Nanobody variants against a GspE N-terminal domain-containing protein

The target was the type II secretion system protein GspE N-terminal domain-containing protein from Spirochaetota.

Target sequence: MQIGQMLIQEGLITKEELNVGLALQRYKRKNQKLGEILIDIGYLTIKDFEQILFMQLQDIDLEKELEQV

Starting nanobody, numbered sequentially along the chain: QVQLQESGGGLVQPGGSLRLSCAASGRTSSSDANSWFRQAPGKEREFVAVAIFAGGSIFYADSVQGRFTVSRDDAKNTVYLQMNSLKPEDTAVYYCAIKVELPSGRLQTYWGQGTQVTVSS

A model of the two together, with the target as the first chain:
Amino acid sequence: MQIGQMLIQEGLITKEELNVGLALQRYKRKNQKLGEILIDIGYLTIKDFEQILFMQLQDIDLEKELEQV
Amino acid sequence: QVQLQESGGGLVQPGGSLRLSCAASGRTSSSDANSWFRQAPGKEREFVAVAIFAGGSIFYADSVQGRFTVSRDDAKNTVYLQMNSLKPEDTAVYYCAIKVELPSGRLQTYWGQGTQVTVSS
């Protein structure tokens, strides 16, 4: 699952706020990651971003375990 | 709880100016993210500006860069959007939003109800 969709599902950002981050990334900050932009503009905390990354890694690990069964 | 009230919308001729106000009631901080969005008929809501005044971080959509300016009056707990050189494509309902840190440490977004801006001859 893409990180933007996870942030919305967890209620951490709105769709409008995600679109701000994507617009800034596309037009003003092409080499900056979306999570960093969202933190810089005050839409996301470092703590919540780290927790989303942790959840994303656990999803990958679970899928690998299920494929081995 | 935070409540936001936009005002200052109206009808203006192309090339004109308007200043929108977003008055907040409740606890806010200069470290909060303040945003302006707009929605034209038949279109999705789009970003206009986002600002954190304490750090001086202010960003504009490309379509309004150089024409619109965001500012804040701390004493009135009010954020402004100064709109200059207005064009018909600026016609929309304008919304302000603020993202506030709750005592829990969670961020919460509050929206205003919108104010109509119409740019027409």

All structures, and all effects of changes on binding, were computed rather than measured.

Thr109Asp, in the binder's CDR3, ranked far lower than the starting design. The threonine had rested against target Glu17 and hydrogen-bonded to it, whereas the variant could not be placed reliably on the target. Repulsion between two neighbouring carboxylates was a likely cause.

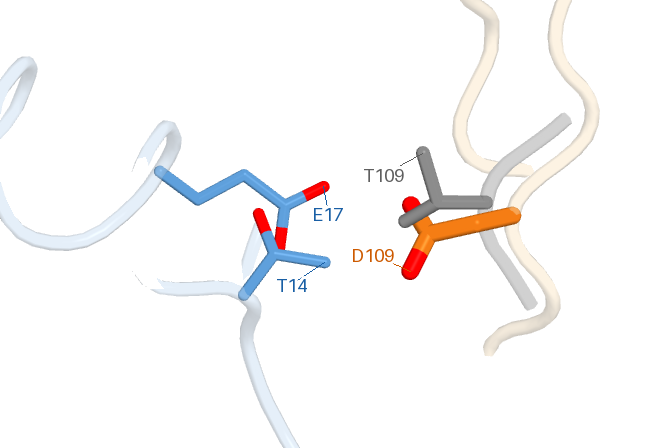
Thr109Asp near target Thr14 and Glu17, with the old side chain in gray, the new one in orange and target residues in blue. Throughout, dashed lines are the polar contacts of just the one model drawn; a bond that most other predictions lack is treated as absent in the text.

Arg106Tyr, also in CDR3, was predicted to be very harmful. Arginine had donated a hydrogen bond to the backbone of target Gly11, which a rigid aromatic ring may have been unable to reach. No dependable model of the complex emerged to confirm this.

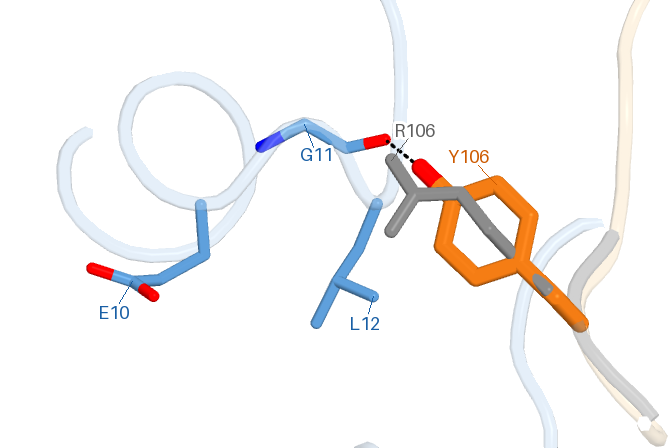
Arg106Tyr with target Glu10, Gly11 and Leu12.

With Ala33Phe in CDR1, predicted affinity was lower. Alanine had fitted against target Gly42 and Tyr43, but phenylalanine made no consistent contact. Binder Ser35 and Val50 also lost touch with Tyr43, while new contacts formed with target Val20 and Ala23, suggesting that the bulky ring shifted the whole binder.

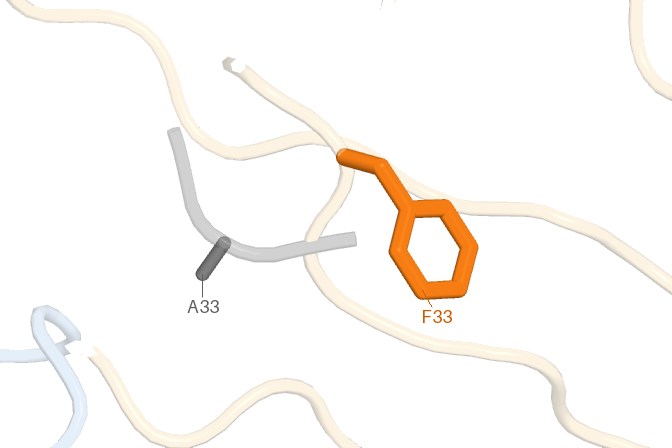
Ala33Phe, with the old binder laid onto the new pose.

Lys99Arg in CDR3 ranked much lower. The lysine had formed a salt bridge with target Glu17, hydrogen-bonded to the backbones of Leu12 and Tyr43, and lain against Glu17 and Tyr43. Arginine kept the charge yet gave no convincing complex, perhaps because its broad, flat end could not fit where the compact amine had.

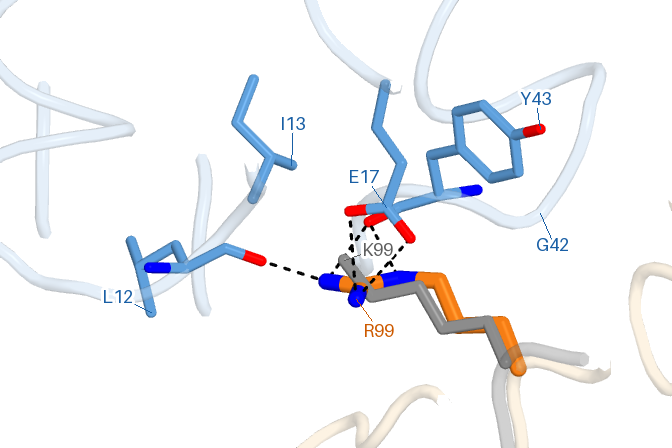
Lys99Arg among target Leu12, Glu17 and Tyr43.

The CDR3 change Leu107Ile was predicted to be strongly harmful. Leucine had covered target Tyr43, Leu44 and Thr45, and with isoleucine the binder's position became uncertain. The two are the same size, so branching closer to the backbone probably spoiled the fit.

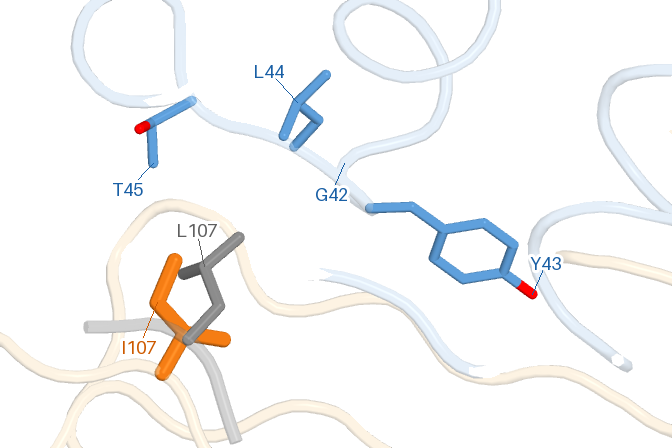
Leu107Ile laid onto the earlier pose, beside target Tyr43, Leu44 and Thr45.

Phe59Asp in CDR2 ranked higher. Phenylalanine had touched target Leu24, Arg29 and Ile41. Aspartate kept the Leu24 contact and formed salt bridges with Lys28 and Arg29, which apparently outweighed the loss of packing on Ile41 and between binder Thr109 and target Glu17. This variant replaced the starting design as the parent, the design on which further changes were made.

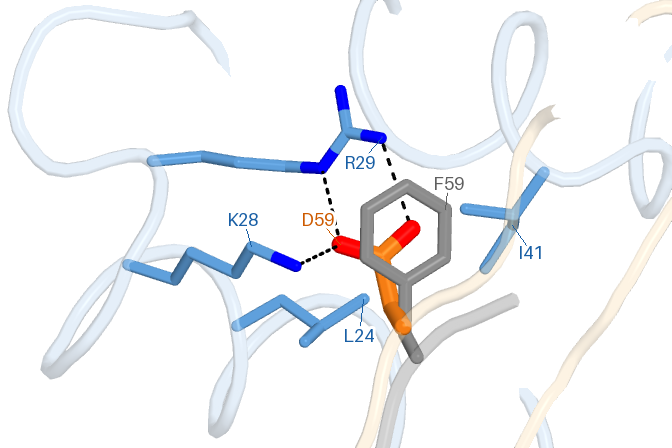
Phe59Asp with target Leu24, Lys28, Arg29 and Ile41.

Asp59Tyr gave a far lower predicted affinity than the new parent. Tyrosine lay against target Leu24 and Ile41, but both salt bridges were gone. Aromatic packing seemed a poor substitute for a negative charge beside this basic patch.

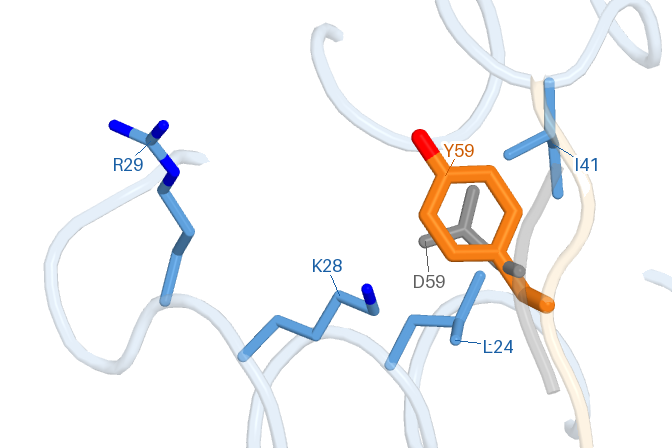
Asp59Tyr beside target Leu24, Lys28, Arg29 and Ile41.

Asp59Leu ranked much lower as well. Leucine retained only the contact with target Leu24, although binder Thr109 regained its packing on target Glu17. Since leucine resembles aspartate in shape, the result again pointed to charge.

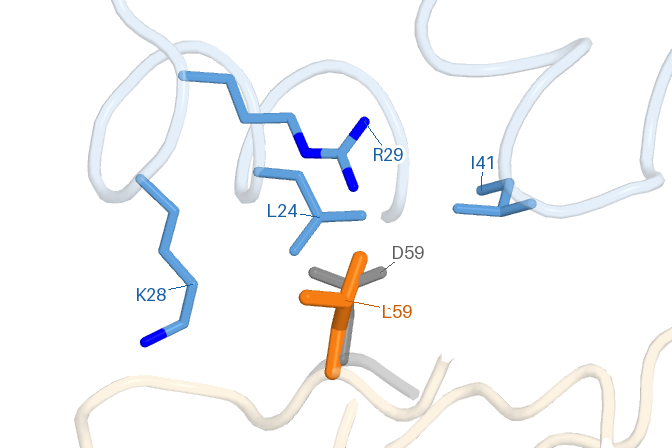
Asp59Leu and target Leu24, Lys28, Arg29 and Ile41.

Back in CDR3, Lys99Leu was predicted to be very harmful, and no trustworthy complex was found. Leucine could supply neither the salt bridge to target Glu17 nor the hydrogen bonds to the target's backbone. Taken with the arginine variant, this suggested that both the charge and the shape of lysine mattered.

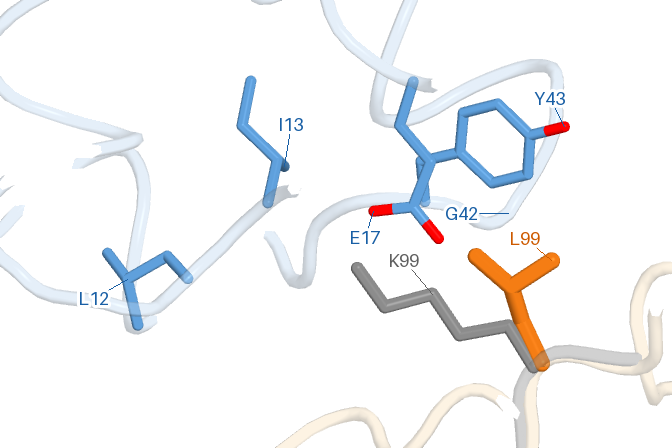
Lys99Leu laid onto the earlier pose, near target Leu12, Glu17 and Tyr43.

With Thr109Met, predicted affinity was higher. Methionine gave up threonine's hydrogen bond to target Glu17 and instead packed against both Glu17 and Tyr43. Its long, flexible side chain plausibly helped by reaching the tyrosine, and a new salt bridge between binder framework Arg45 and target Glu16 may have contributed. The parent now carried Phe59Asp + Thr109Met.

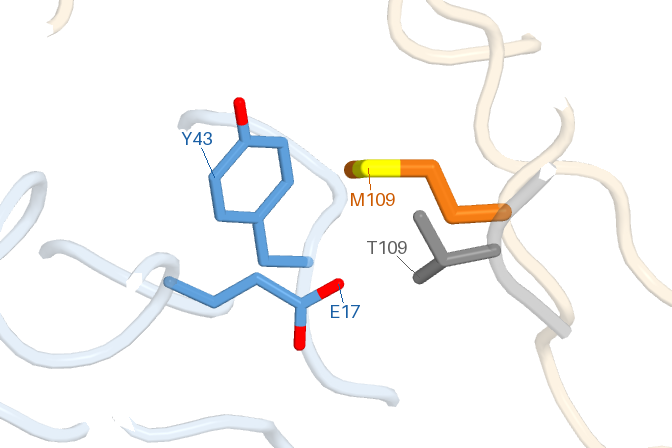
Thr109Met with target Glu17 and Tyr43.

Ala33Trp in CDR1 ranked far lower than this parent. Tryptophan touched target Ile41 and Gly42 in place of Gly42 and Tyr43, and binder Val50 lost Tyr43 too. Target Lys28 left binder Ile58 and Asp59 for Tyr60, Asp62 and Gln65. Like phenylalanine, the large ring appeared to displace the binder, and the new bonds did not compensate.

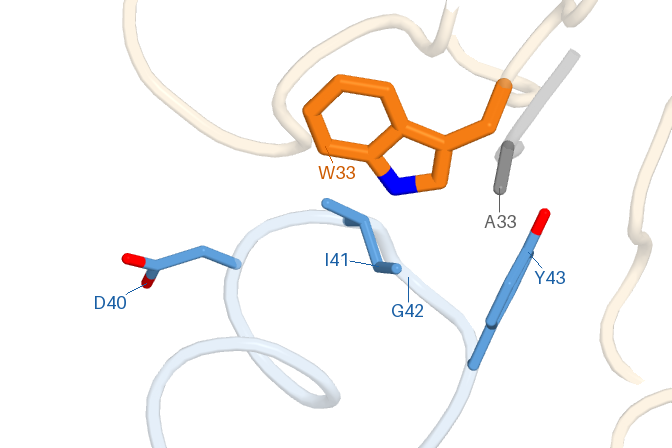
Ala33Trp beside target Asp40, Ile41, Gly42 and Tyr43.

Nearby, Ser35Val was predicted to be severely harmful. The serine hydroxyl had hydrogen-bonded to target Tyr43, and the variant had no well-defined placement. Valine cannot make that bond and may also have crowded the tyrosine.

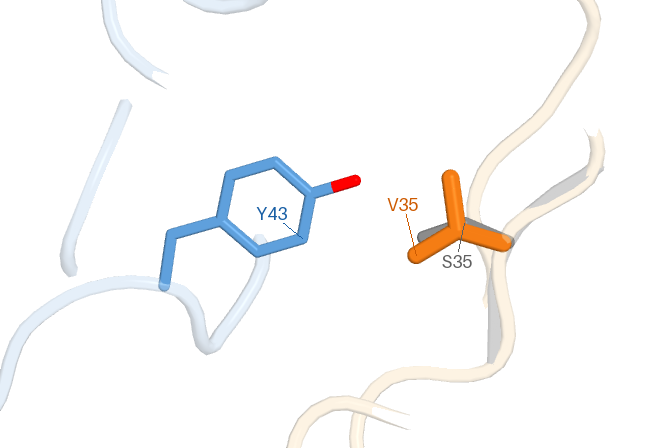
Ser35Val laid onto the earlier pose, next to target Tyr43.

Leu107Ile, repeated on the current parent, again ranked far lower. Where leucine had rested on target Tyr43, Leu44 and Thr45, isoleucine once more yielded no reliable complex. The gains at binder positions 59 and 109 evidently had not relaxed the preference for leucine's shape.

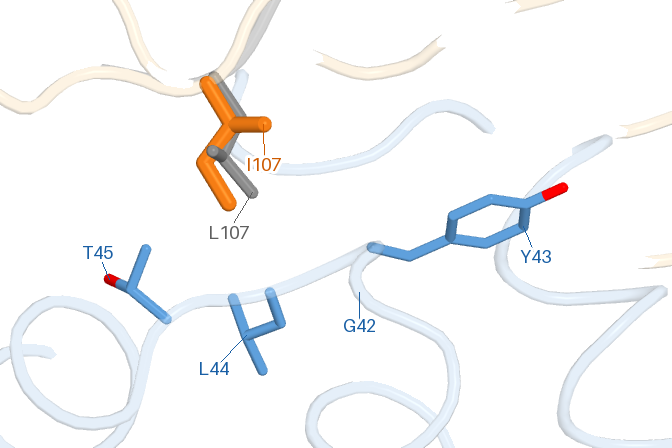
Leu107Ile with target Gly42, Tyr43, Leu44 and Thr45.

For Ile52Tyr in CDR2, predicted affinity was lower. Tyrosine preserved isoleucine's contact with target Ile41 and added one with Gly42, so the contacts did not explain the decline.

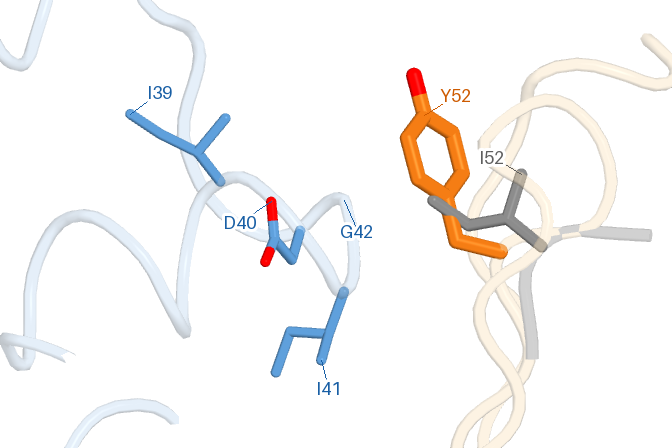
Ile52Tyr near target Ile39, Asp40, Ile41 and Gly42.

Gly105Asp in CDR3 was predicted to be harmless, ranking about level with the parent. Glycine had only grazed target Thr45, and aspartate found no lasting partner, as might be expected at the rim of an interface. The change was not carried forward.

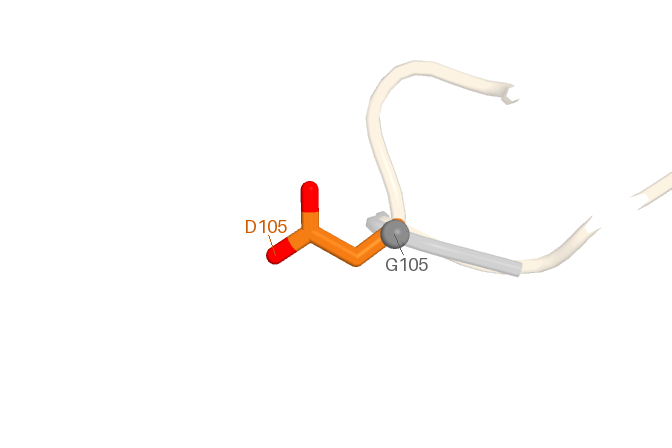
Gly105Asp, with no target residue close enough to be drawn.

Val50Lys in CDR2 ranked much lower. Valine had nestled against target Ile41 and Tyr43, while the lysine variant could not be positioned with any certainty. A long, charged side chain was probably hard to bury in that hydrophobic spot.

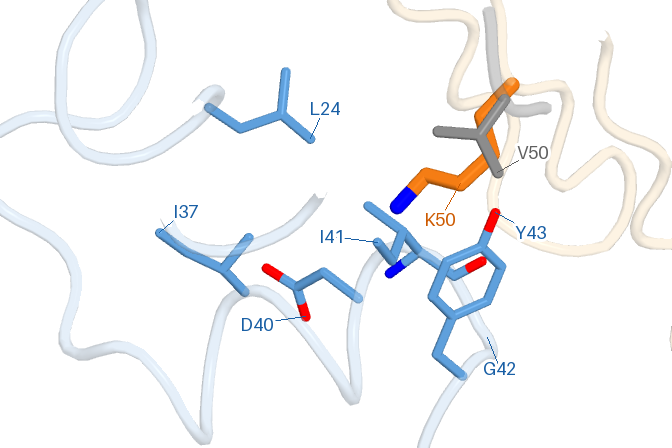
Val50Lys laid onto the earlier pose, among target Leu24, Asp40, Ile41 and Tyr43.

Met109Leu was predicted to be harmful. Leucine still touched target Glu17 but no longer Tyr43. Also lost were the salt bridge from binder Arg45 to target Glu16 and the hydrogen bond from the backbone of binder Ile58 to target Lys28. Methionine's advantage therefore seemed to depend on reach as well as hydrophobicity.

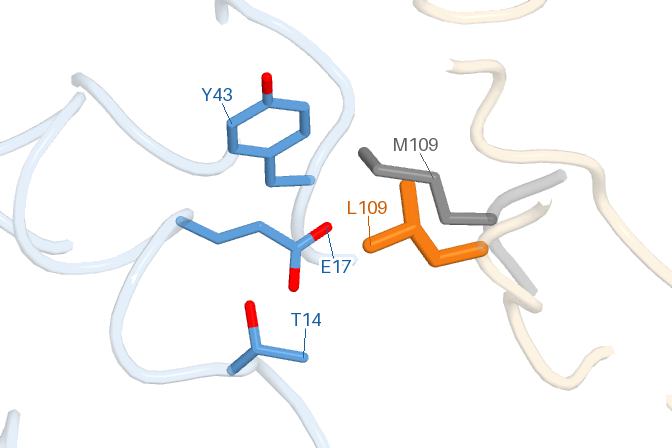
Met109Leu with target Thr14, Glu17 and Tyr43.

Asp59Phe, which restored the original residue, gave a far lower predicted affinity. The ring contacted target Leu24 and Ile41, but the salt bridges to Lys28 and Arg29 disappeared, as did the backbone hydrogen bond from binder Ile58 to Lys28. This supported the view that the negative charge still mattered with Met109 present.

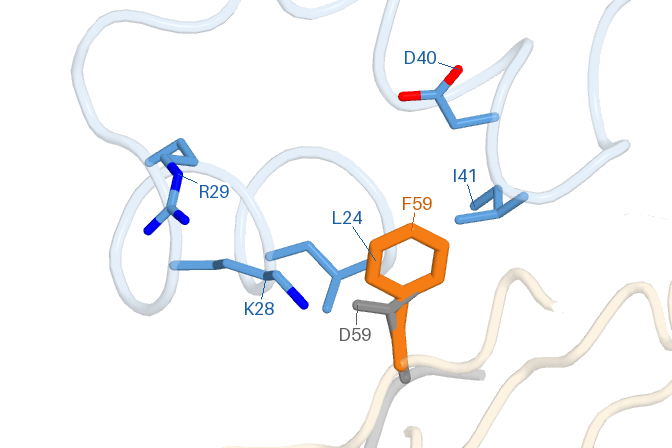
Asp59Phe near target Leu24, Lys28, Arg29 and Ile41.

Val50Met ranked far lower than the parent. No credible complex replaced the one in which valine had touched target Ile41 and Tyr43. Because uncharged methionine fared as poorly as lysine, limited room was a likelier common cause than charge.

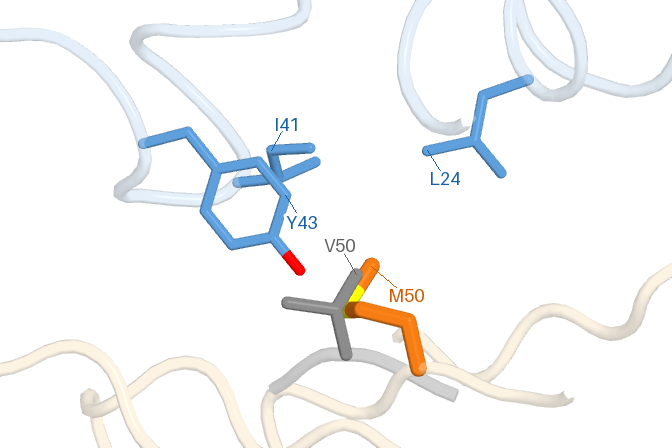
Val50Met laid onto the earlier pose, beside target Leu24, Ile41 and Tyr43.

The best design overall was Phe59Asp + Thr109Met, which ranked far higher than the starting nanobody and had a confidently predicted interface.

Final sequence: QVQLQESGGGLVQPGGSLRLSCAASGRTSSSDANSWFRQAPGKEREFVAVAIFAGGSIDYADSVQGRFTVSRDDAKNTVYLQMNSLKPEDTAVYYCAIKVELPSGRLQMYWGQGTQVTVSS

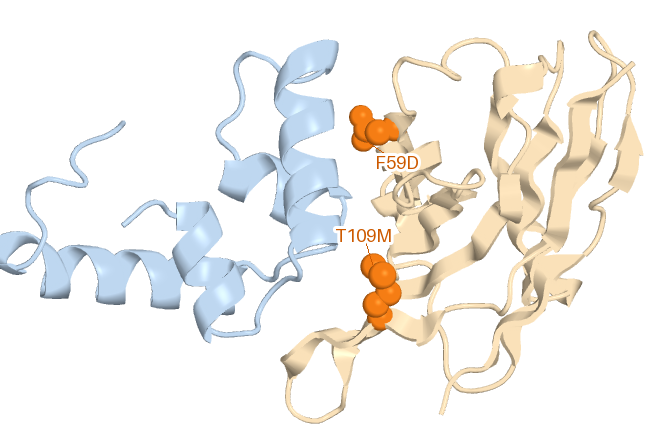
The final complex, with the target in pale blue, the binder in pale orange and the side chains from Phe59Asp + Thr109Met as orange spheres.

The predictions favored a binder that closely surrounded target Tyr43 and its neighbours. That meant small side chains at binder Ala33 and Val50, a hydroxyl at Ser35, and the particular aliphatic shapes of Ile52 and Leu107. Binder Lys99 and Met109 each spanned target Glu17 and Tyr43, one with a slender positive side chain and the other with a long nonpolar one. Elsewhere, the models preferred an acidic residue at binder position 59, facing target Lys28 and Arg29, and binder Arg106 reaching the backbone of target Gly11. Framework Phe37, Phe47 and Trp111 together covered target Glu16, Val20 and Leu24, though they were never varied.

The predictions argued against large rings at binder positions 33 and 52, long side chains at 50, neutral residues at 59 and a negative charge at 109. They also disfavored swaps that looked conservative, Lys99Arg and Leu107Ile, suggesting that around target Tyr43 shape mattered along with chemical class.